Reshaping a nanobody against dihydroneopterin aldolase

The surface this nanobody covered on 7,8-dihydroneopterin aldolase, from Actinomycetota, had two parts: a short, charged helix with a phenylalanine just ahead of it, and a proline-containing loop near the end of the chain. All structures here were computed, and every verdict on binding is a prediction from a modeled interface rather than a measurement.

The target sequence: MADLIEIKGIKSFGFHGVFESENIKGQDFFVDVLLELDLTRASVTDDVTDTVNYAEITDLVVEEITGERVALIEKLAGRIATRIKVVFPQVATVSVTVHKPQAPVSAQVKDISVTITR

The starting nanobody: QVQLVESGGGLVQAGGSLRLSCAASRSLSIILEIGWYRQAPGKQRELVADIYDSGRINYADSVKGRFTIARDNAKNTAYLQMNSLKPEDTAVYYCNAILKSPRGTELWGQGTQVTVSS

A model of the two together, with the target as the first chain:
């Protein structure tokens, strides 16, 4: 069983979407991150260098939400997941869920999200 | 094909009112959302107000309490009532619609000029 770091509901405003109107008006996006890694050493040493600093993860995610626009939340989730794996090589598995609750769909929905695992 | 035609723009004194109309060439029942955007000279186009087929409405902060958006399905028309107009409301106003089509179709009108003199 791998140890976990979970960060839920990272909120920021972004301009991702397929429609030009989405790129103009923007909307809130929410991101969940689940990291699988070995936390045995950090749990003993009490040293931030032995773990993944969750503040750095949240900063990275906000940078991606507010950064270069993409059409698909699949791409945004994939971009975040890949960057986390590159920057924090001690992470065995990362799951990134991007929520777009105000996505323009005809049905009434509570939320729309995509999860990419790397 | 669906076409959008704006009307109701013009010159008005500060504190005055105008009502913009966006007439759709087809039933509003095929429209997921319809909205008004504006672009002042040298500025980026921005959301003014939009309304969804669900009845959800969003307003830009700068127009809340002064502008009202509505749709009239019997007339295939969306309206923007603009009260307490200010010189900073001067812009070309564009109607936008996103269709319920699985192809994700988005339409823009040609725009109507609104000029508010002090």
């Amino acid at each position: 069983m791998a140890d976990l770091i979970e960060i839920k509901g990272i909120k920021s405003f972004g301009f991702h979407g397929v429609f030009e109107s989405e790129n103009i008006k923007g909307q809130d996006f929410f991101v969940d991150v689940l990291l699988e890694l070995d936390l045995t050493r950090a749990s003993v040493t009490d040293d931030v260098t032995d773990t993944v600093n969750y503040a750095e993860i949240t900063d990275l995610v906000v940078e991606e939400i507010t950064g270069e626009r993409v059409a698909l939340i699949e791409k945004l989730a994939g971009r975040i997941a890949t960057r986390i794996k590159v920057v924090f090589p001690q992470v065995a598995t990362v799951s990134v869920t991007v929520h777009k609750p105000q996505a323009p769909v005809s049905a009434q929905v509570k939320d729309i999200s995509v999860t990419i695992t790397r | 094909q669906v076409q959008l035609v704006e009307s109701g723009g013009g010159l008005v004194q500060a504190g005055g009112s105008l009502r913009l109309s966006c007439a759709a060439s087809r039933s509003l029942s095929i429209i997921l959302e319809i909205g008004w955007y504006r672009q002042a000279p040298g500025k980026q186009r921005e959301l003014v107000a939009d309304i969804y087929d669900s009845g959800r409405i969003n307003y830009a902060d700068s127009v809340k309490g002064r502008f009202t958006i509505a749709r009239d399905n019997a007339k295939n028309t969306a309206y923007l009532q603009m009260n307490s107009l200010k010189p900073e409301d001067t812009a070309v106003y564009y109607c936008n619609a996103i269709l319920k089509s699985p192809r994700g179709t988005e339409l823009w009108g040609q725009g109507t000029q609104v000029t508010v003199s002090s």

Numbering runs sequentially along each chain, with no antibody scheme. Each round made several substitutions in the template, meaning the best design so far.

Introduced into the starting binder, D50N+Y52I+G104R was a predicted setback. In CDR2, D50 had formed a salt bridge with target K25, and Y52 had hydrogen-bonded to it. N50 only grazed that lysine and I52 had no steady contact. In CDR3, R104 reached target F19 and the backbone of target P104, apparently too little compensation.

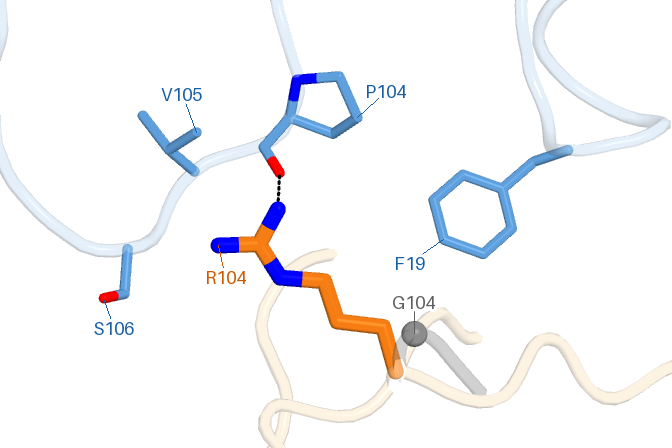
G104R near target F19 and P104, with the old side chain gray, the new one orange and target residues blue. Throughout, dashed lines are the polar contacts of just the one model drawn; the text counts only contacts that most of the models share.

With Y52A+N96H+I98F in place, the target was predicted to be engaged far worse than by the template. Alanine could not supply Y52's hydrogen bond, and larger rings in CDR3 may have crowded target S21 and F19. No reliable pose emerged to test that idea.

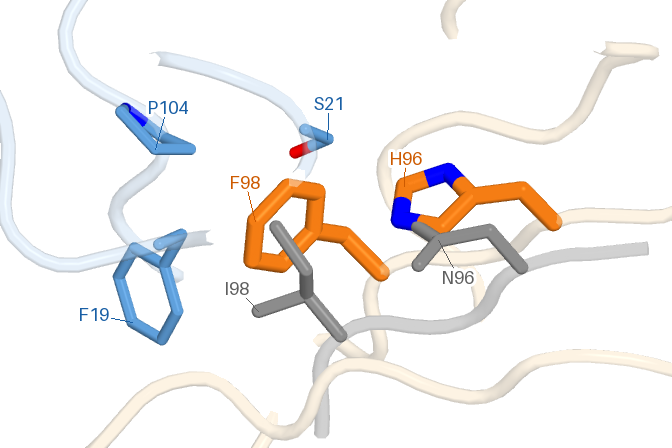
I98F and N96H beside target F19, S21 and P104.

Given L32V+N96R, the binder was expected to be a far looser partner. L32 in CDR1 had rested on target P104, V105 and S106, while N96 had only brushed target S21. The variant could not be placed confidently, so neither the shorter valine nor the long arginine could be singled out.

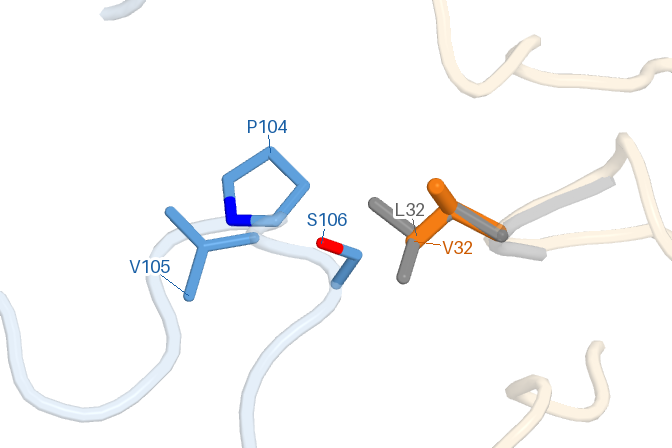
L32V by target P104, V105 and S106, with the variant laid onto the earlier pose.

The set L32G+R56Y+I98V+E106V fell far below the template in predicted binding, again without a trustworthy pose. It trimmed side chains that had touched both target patches and replaced R56, which lay against target Q102. Valine also could not reproduce E106's hydrogen bonds to target S21 and the backbone of E20 and S21.

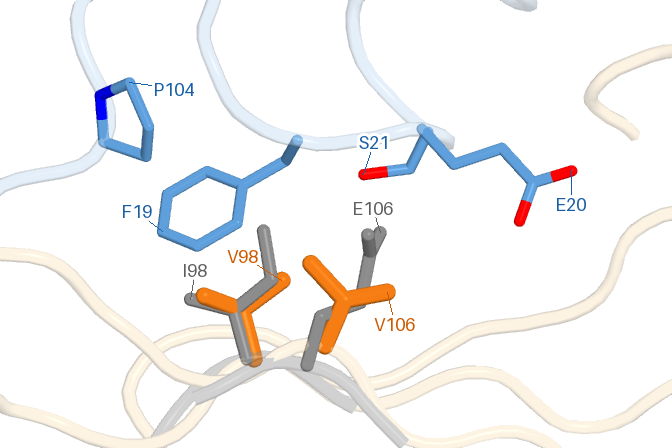
E106V and I98V near target F19, E20, S21 and P104, with the variant laid onto the earlier pose.

As a variant of the template, L32F+D50F+D53N+T105I was a weaker predicted binder. F32 covered the same loop residues as leucine, and N53 and I105 only skimmed the target. F50 leaned on target K25 without pairing with its charge, and Y52's bond to that lysine vanished, a plausible source of the loss.

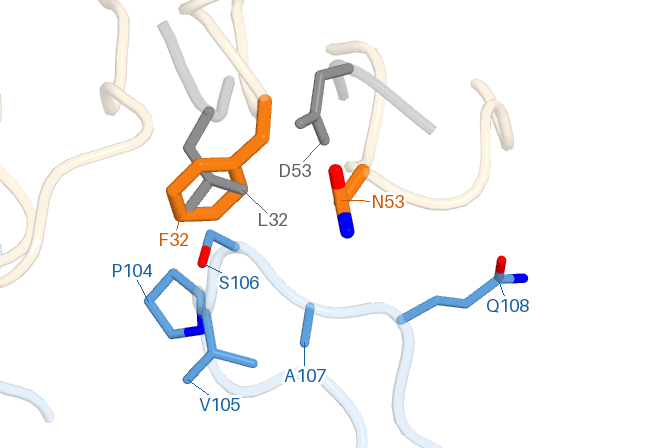
L32F and D53N along the target loop from P104 to Q108.

Introducing L32R+D50F+Y52N+S54I also set predicted binding back. R32 added hydrogen bonds to target S106 and the P104 backbone, and I54 settled against target Q108. But F50 and N52 gave up their predecessors' polar bonds to target K25, which may have outweighed those gains.

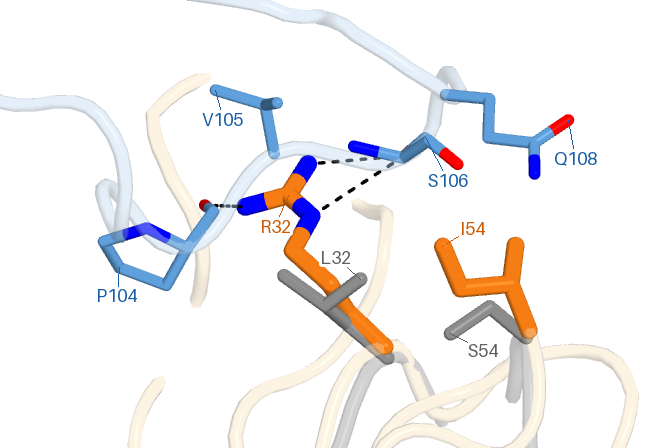
L32R and S54I beside target P104, V105, S106 and Q108.

With Y52W+S54G+R56Y+E106D, modeled engagement was worse than the template's. W52 traded the hydrogen bond to target K25 for contact with target P104, while G54 and Y56 made no lasting contact. The shorter D106 kept glutamate's hydrogen bonds and eased its close approach to the like-charged target E20, so the trouble probably lay in CDR2.

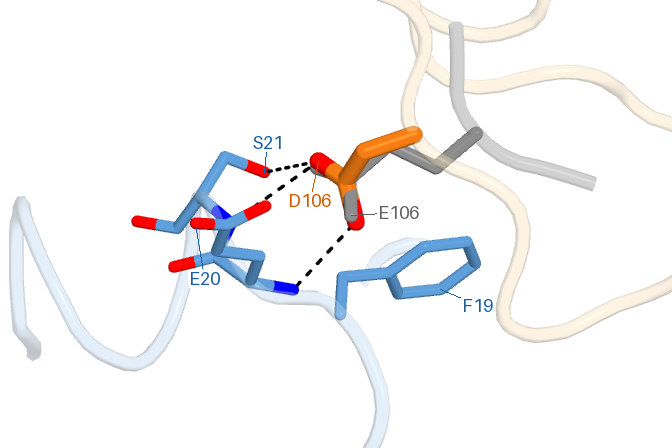
E106D against target F19, E20 and S21.

Engineering in L32I+E106D gave the target a tighter predicted partner, and this became the template. D106 again held the start of the target helix with less apparent repulsion, this time with CDR2 intact. I32 narrowed its contact to target V105, while binder Y52 gained contact with target P104 and binder D53 hydrogen-bonded to target S106. Either substitution could have driven the gain.

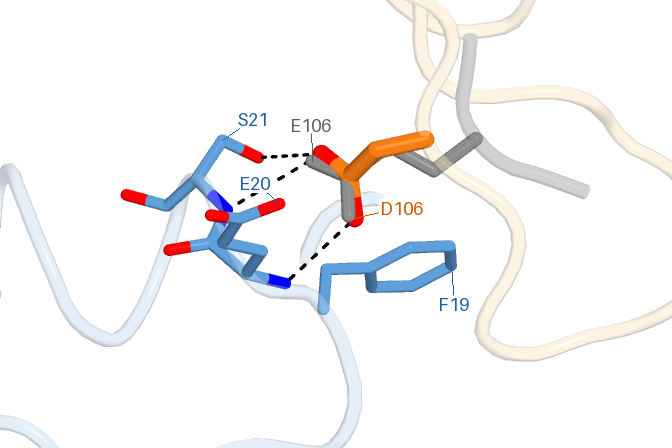
E106D at target F19, E20 and S21.

The combination S54A+N96D+I98E+G104P outperformed that template in the prediction and replaced it. I98 had simply touched target F19; E98 kept that contact, hydrogen-bonded to target S21 and formed a salt bridge with target K25. Framework Y37 bonded to the lysine too. The new proline lay against target V18 and F19, A54 exchanged a backbone hydrogen bond for packing at target Q108, and D96 only brushed target S21. The added charge pair was a likely contributor, though it was not isolated.

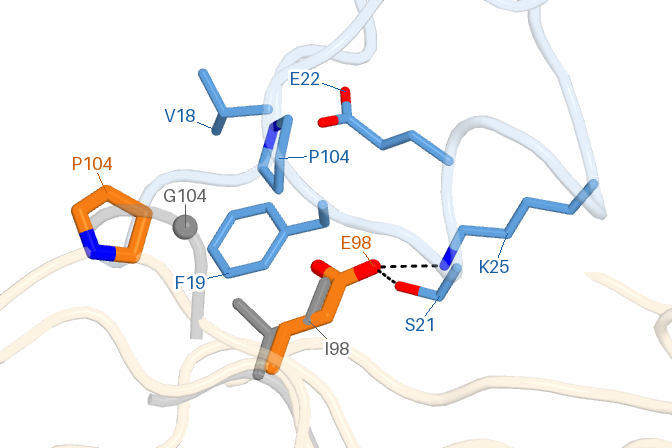
I98E and G104P near target V18, F19, S21 and K25.

Introduced into this binder, E98M+D106H was a large predicted setback. M98 touched target F19 and P104 but offered nothing polar to S21 or K25. H106 stayed against the helix without aspartate's hydrogen bonds, and Y37 lost its bond to target K25. Simply filling the space seemed insufficient here.

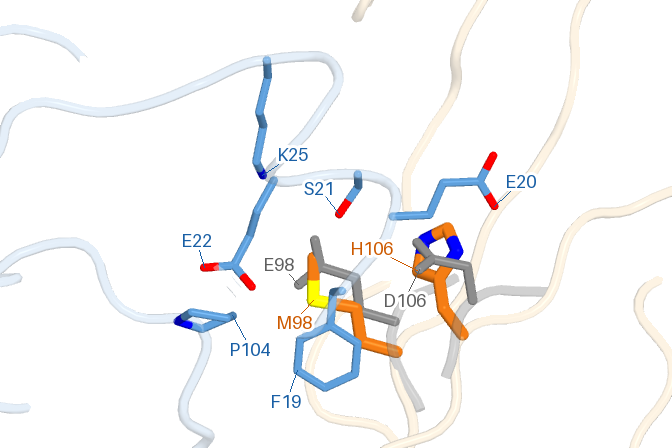
D106H and E98M around target F19, E20, S21 and K25.

With E98N+L99F in place, the target was engaged less well in the model. N98 retained the contact with target F19 and the hydrogen bond to S21, but the salt bridge to K25 disappeared, along with Y37's bond. F99, like leucine, hardly met the target, which pointed toward the missing charge as the cause.

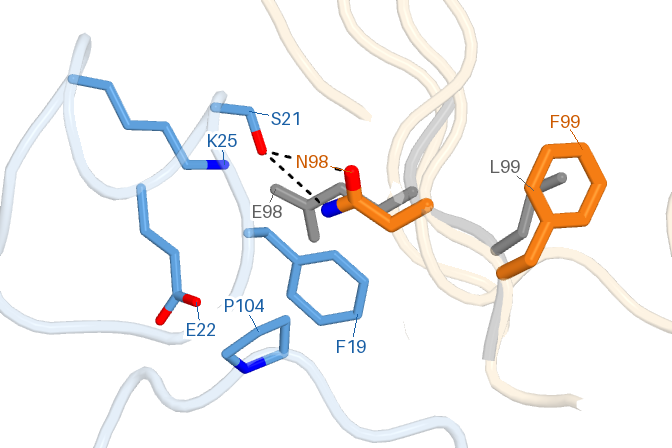
E98N and L99F near target F19, S21 and K25.

Once E33I+D53Y+P104G was engineered in, the binder was expected to be a tighter partner, and it became the template. In CDR1, I33 gave up a salt bridge with target K25 to rest on target P104. Y53 lay against target S106, and Y52 now hydrogen-bonded to the side chain and backbone of target Q102. Restoring glycine loosened contact with target V18 and F19, and Y37's bond to K25 went. A better fit along the loop may have paid for these losses, with D50 and E98 still serving the lysine.

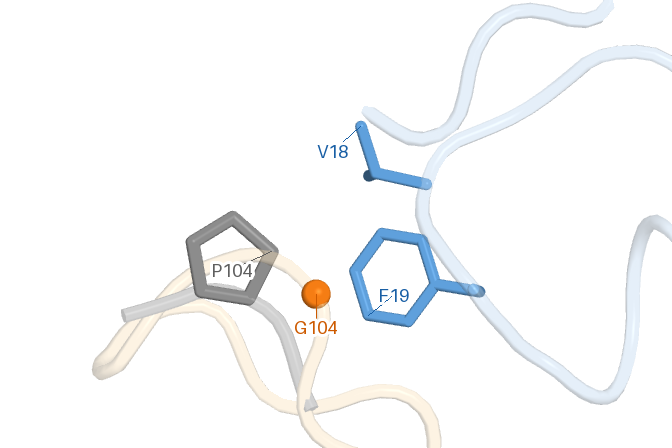
P104G in the binder beside target V18 and F19.

The set Y52F+R56T+L99E underperformed the new template in predicted binding. F52 still touched target Q102 but, lacking a hydroxyl, lost the hydrogen bonds. The short T56 lost arginine's bond to the target P101 backbone, and binder R103 let go of the target P104 backbone. E99 stayed peripheral, so a weakened hold on the loop was the likely explanation.

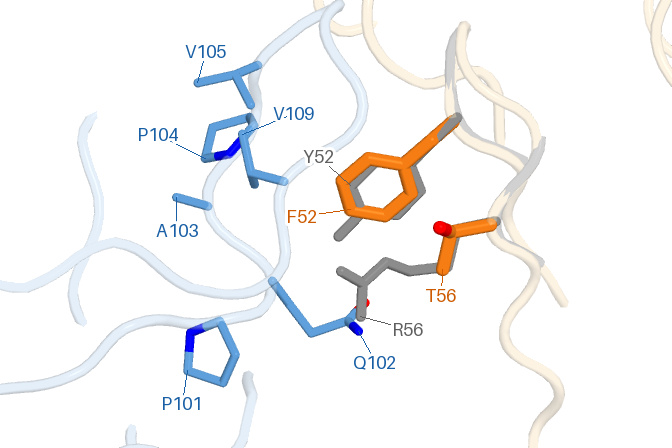
Y52F and R56T by target P101, Q102, A103 and P104.

As a variant of the template, I32V+R56S+N58H was a far weaker predicted binder. All three positions had held the target loop: I32 at P104 and V105, R56 at P101 and Q102, and N58 through a hydrogen bond to Q102. No dependable pose remained to show which mattered most.

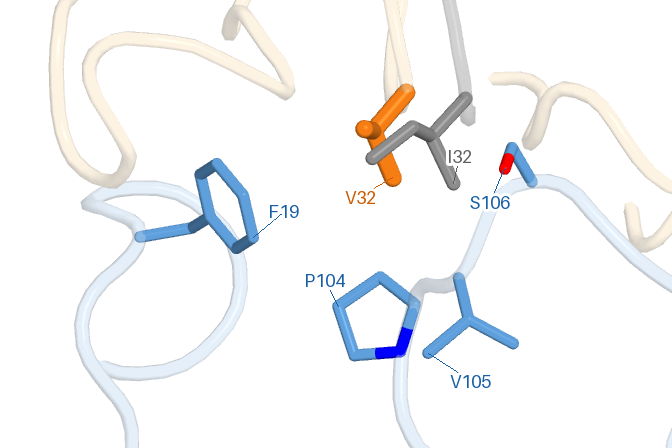
I32V near target F19, P104, V105 and S106.

Introducing Y52H+N58H+G104F+D106I was a major setback for predicted binding. It altered two partners of target Q102, added bulk near target F19, and put a side chain unable to hydrogen-bond at the start of the helix. The model could not settle on a placement, perhaps because both patches were disturbed together.

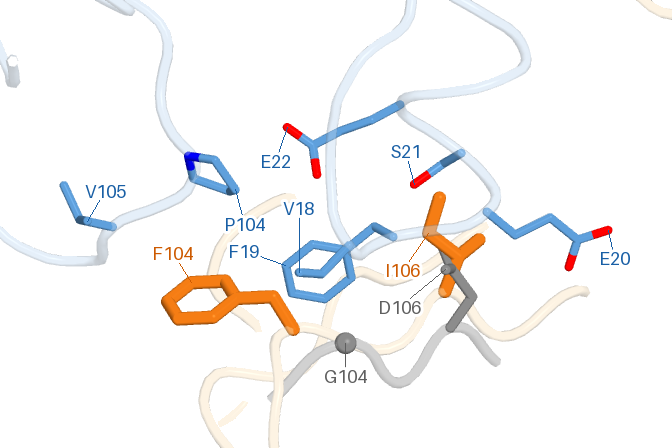
D106I and G104F near target V18, F19, E20 and S21, with the variant laid onto the earlier pose.

With I33P+D106E, computed engagement was far worse than the template's. E106 kept aspartate's hydrogen bonds, and both acids sat close to target E20. P33, however, lost contact with target P104, and Y52 came away from target Q102. Proline may have distorted the backbone supporting this side of the interface.

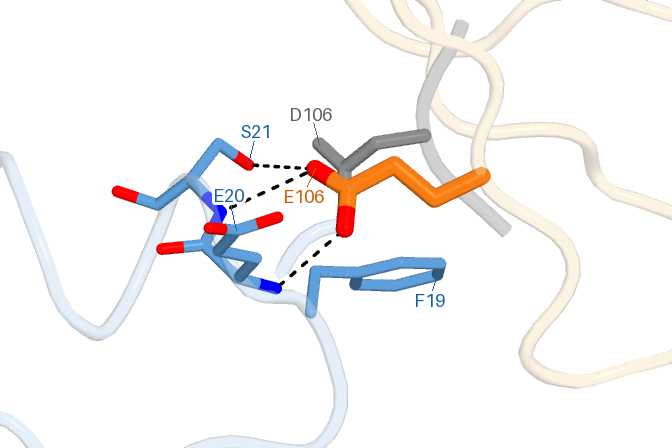
D106E beside target F19, E20 and S21.

Carrying I30R+I32Y+Y52D+D96N, the binder was predicted to be a far looser partner. Y32 spread across target F19 and the loop, but R30 and D52 found no steady contact. Binder R56 and N58 also lost contacts with target Q102, and N96 lacked the hydrogen bond that D96 by then made to target S21. Broader coverage evidently did not replace those specific interactions.

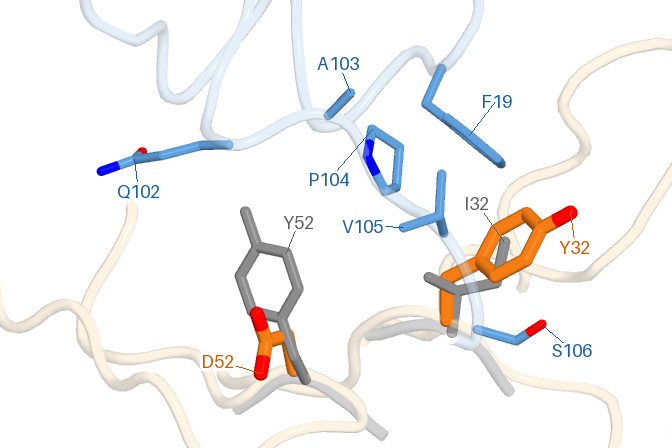
I32Y and Y52D near target F19, Q102, P104, V105 and S106.

The best design overall came from round twelve and carried L32I+E33I+D53Y+S54A+N96D+I98E+E106D. It had a confidently modeled interface and was predicted to bind far better than the start.

Its sequence: QVQLVESGGGLVQAGGSLRLSCAASRSLSIIIIIGWYRQAPGKQRELVADIYYAGRINYADSVKGRFTIARDNAKNTAYLQMNSLKPEDTAVYYCDAELKSPRGTDLWGQGTQVTVSS

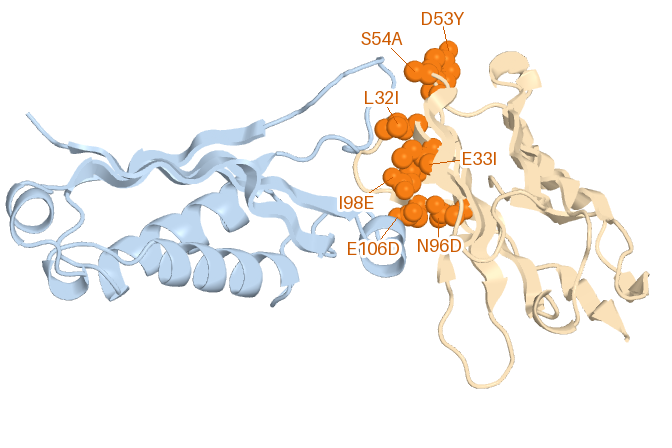
The whole final complex, with the target pale blue, the binder pale orange and side chains that differ from the start as orange spheres.

At the target helix, the predictions favor acidic binder side chains: D50 and E98 paired with target K25, D96 bonded to target S21, and D106 holding the backbone at the helix's start. Framework Y37, L47 and W108 supply the surrounding packing. At the target loop, they favor hydrophobic I32 and I33 against P104 and V105, Y53 and A54 against S106 and Q108, and the hydrogen-bonding Y52, R56 and N58 around P101 and Q102.

Because substitutions always came in groups, the cautions are inferences. The predictions argue against removing the charge at binder positions 50 or 98, replacing Y52 or R56, shrinking position 32, putting proline at 33, or trading the acid at 106 for a nonpolar residue or histidine. Extra bulk did not make up for lost polar contacts in these models.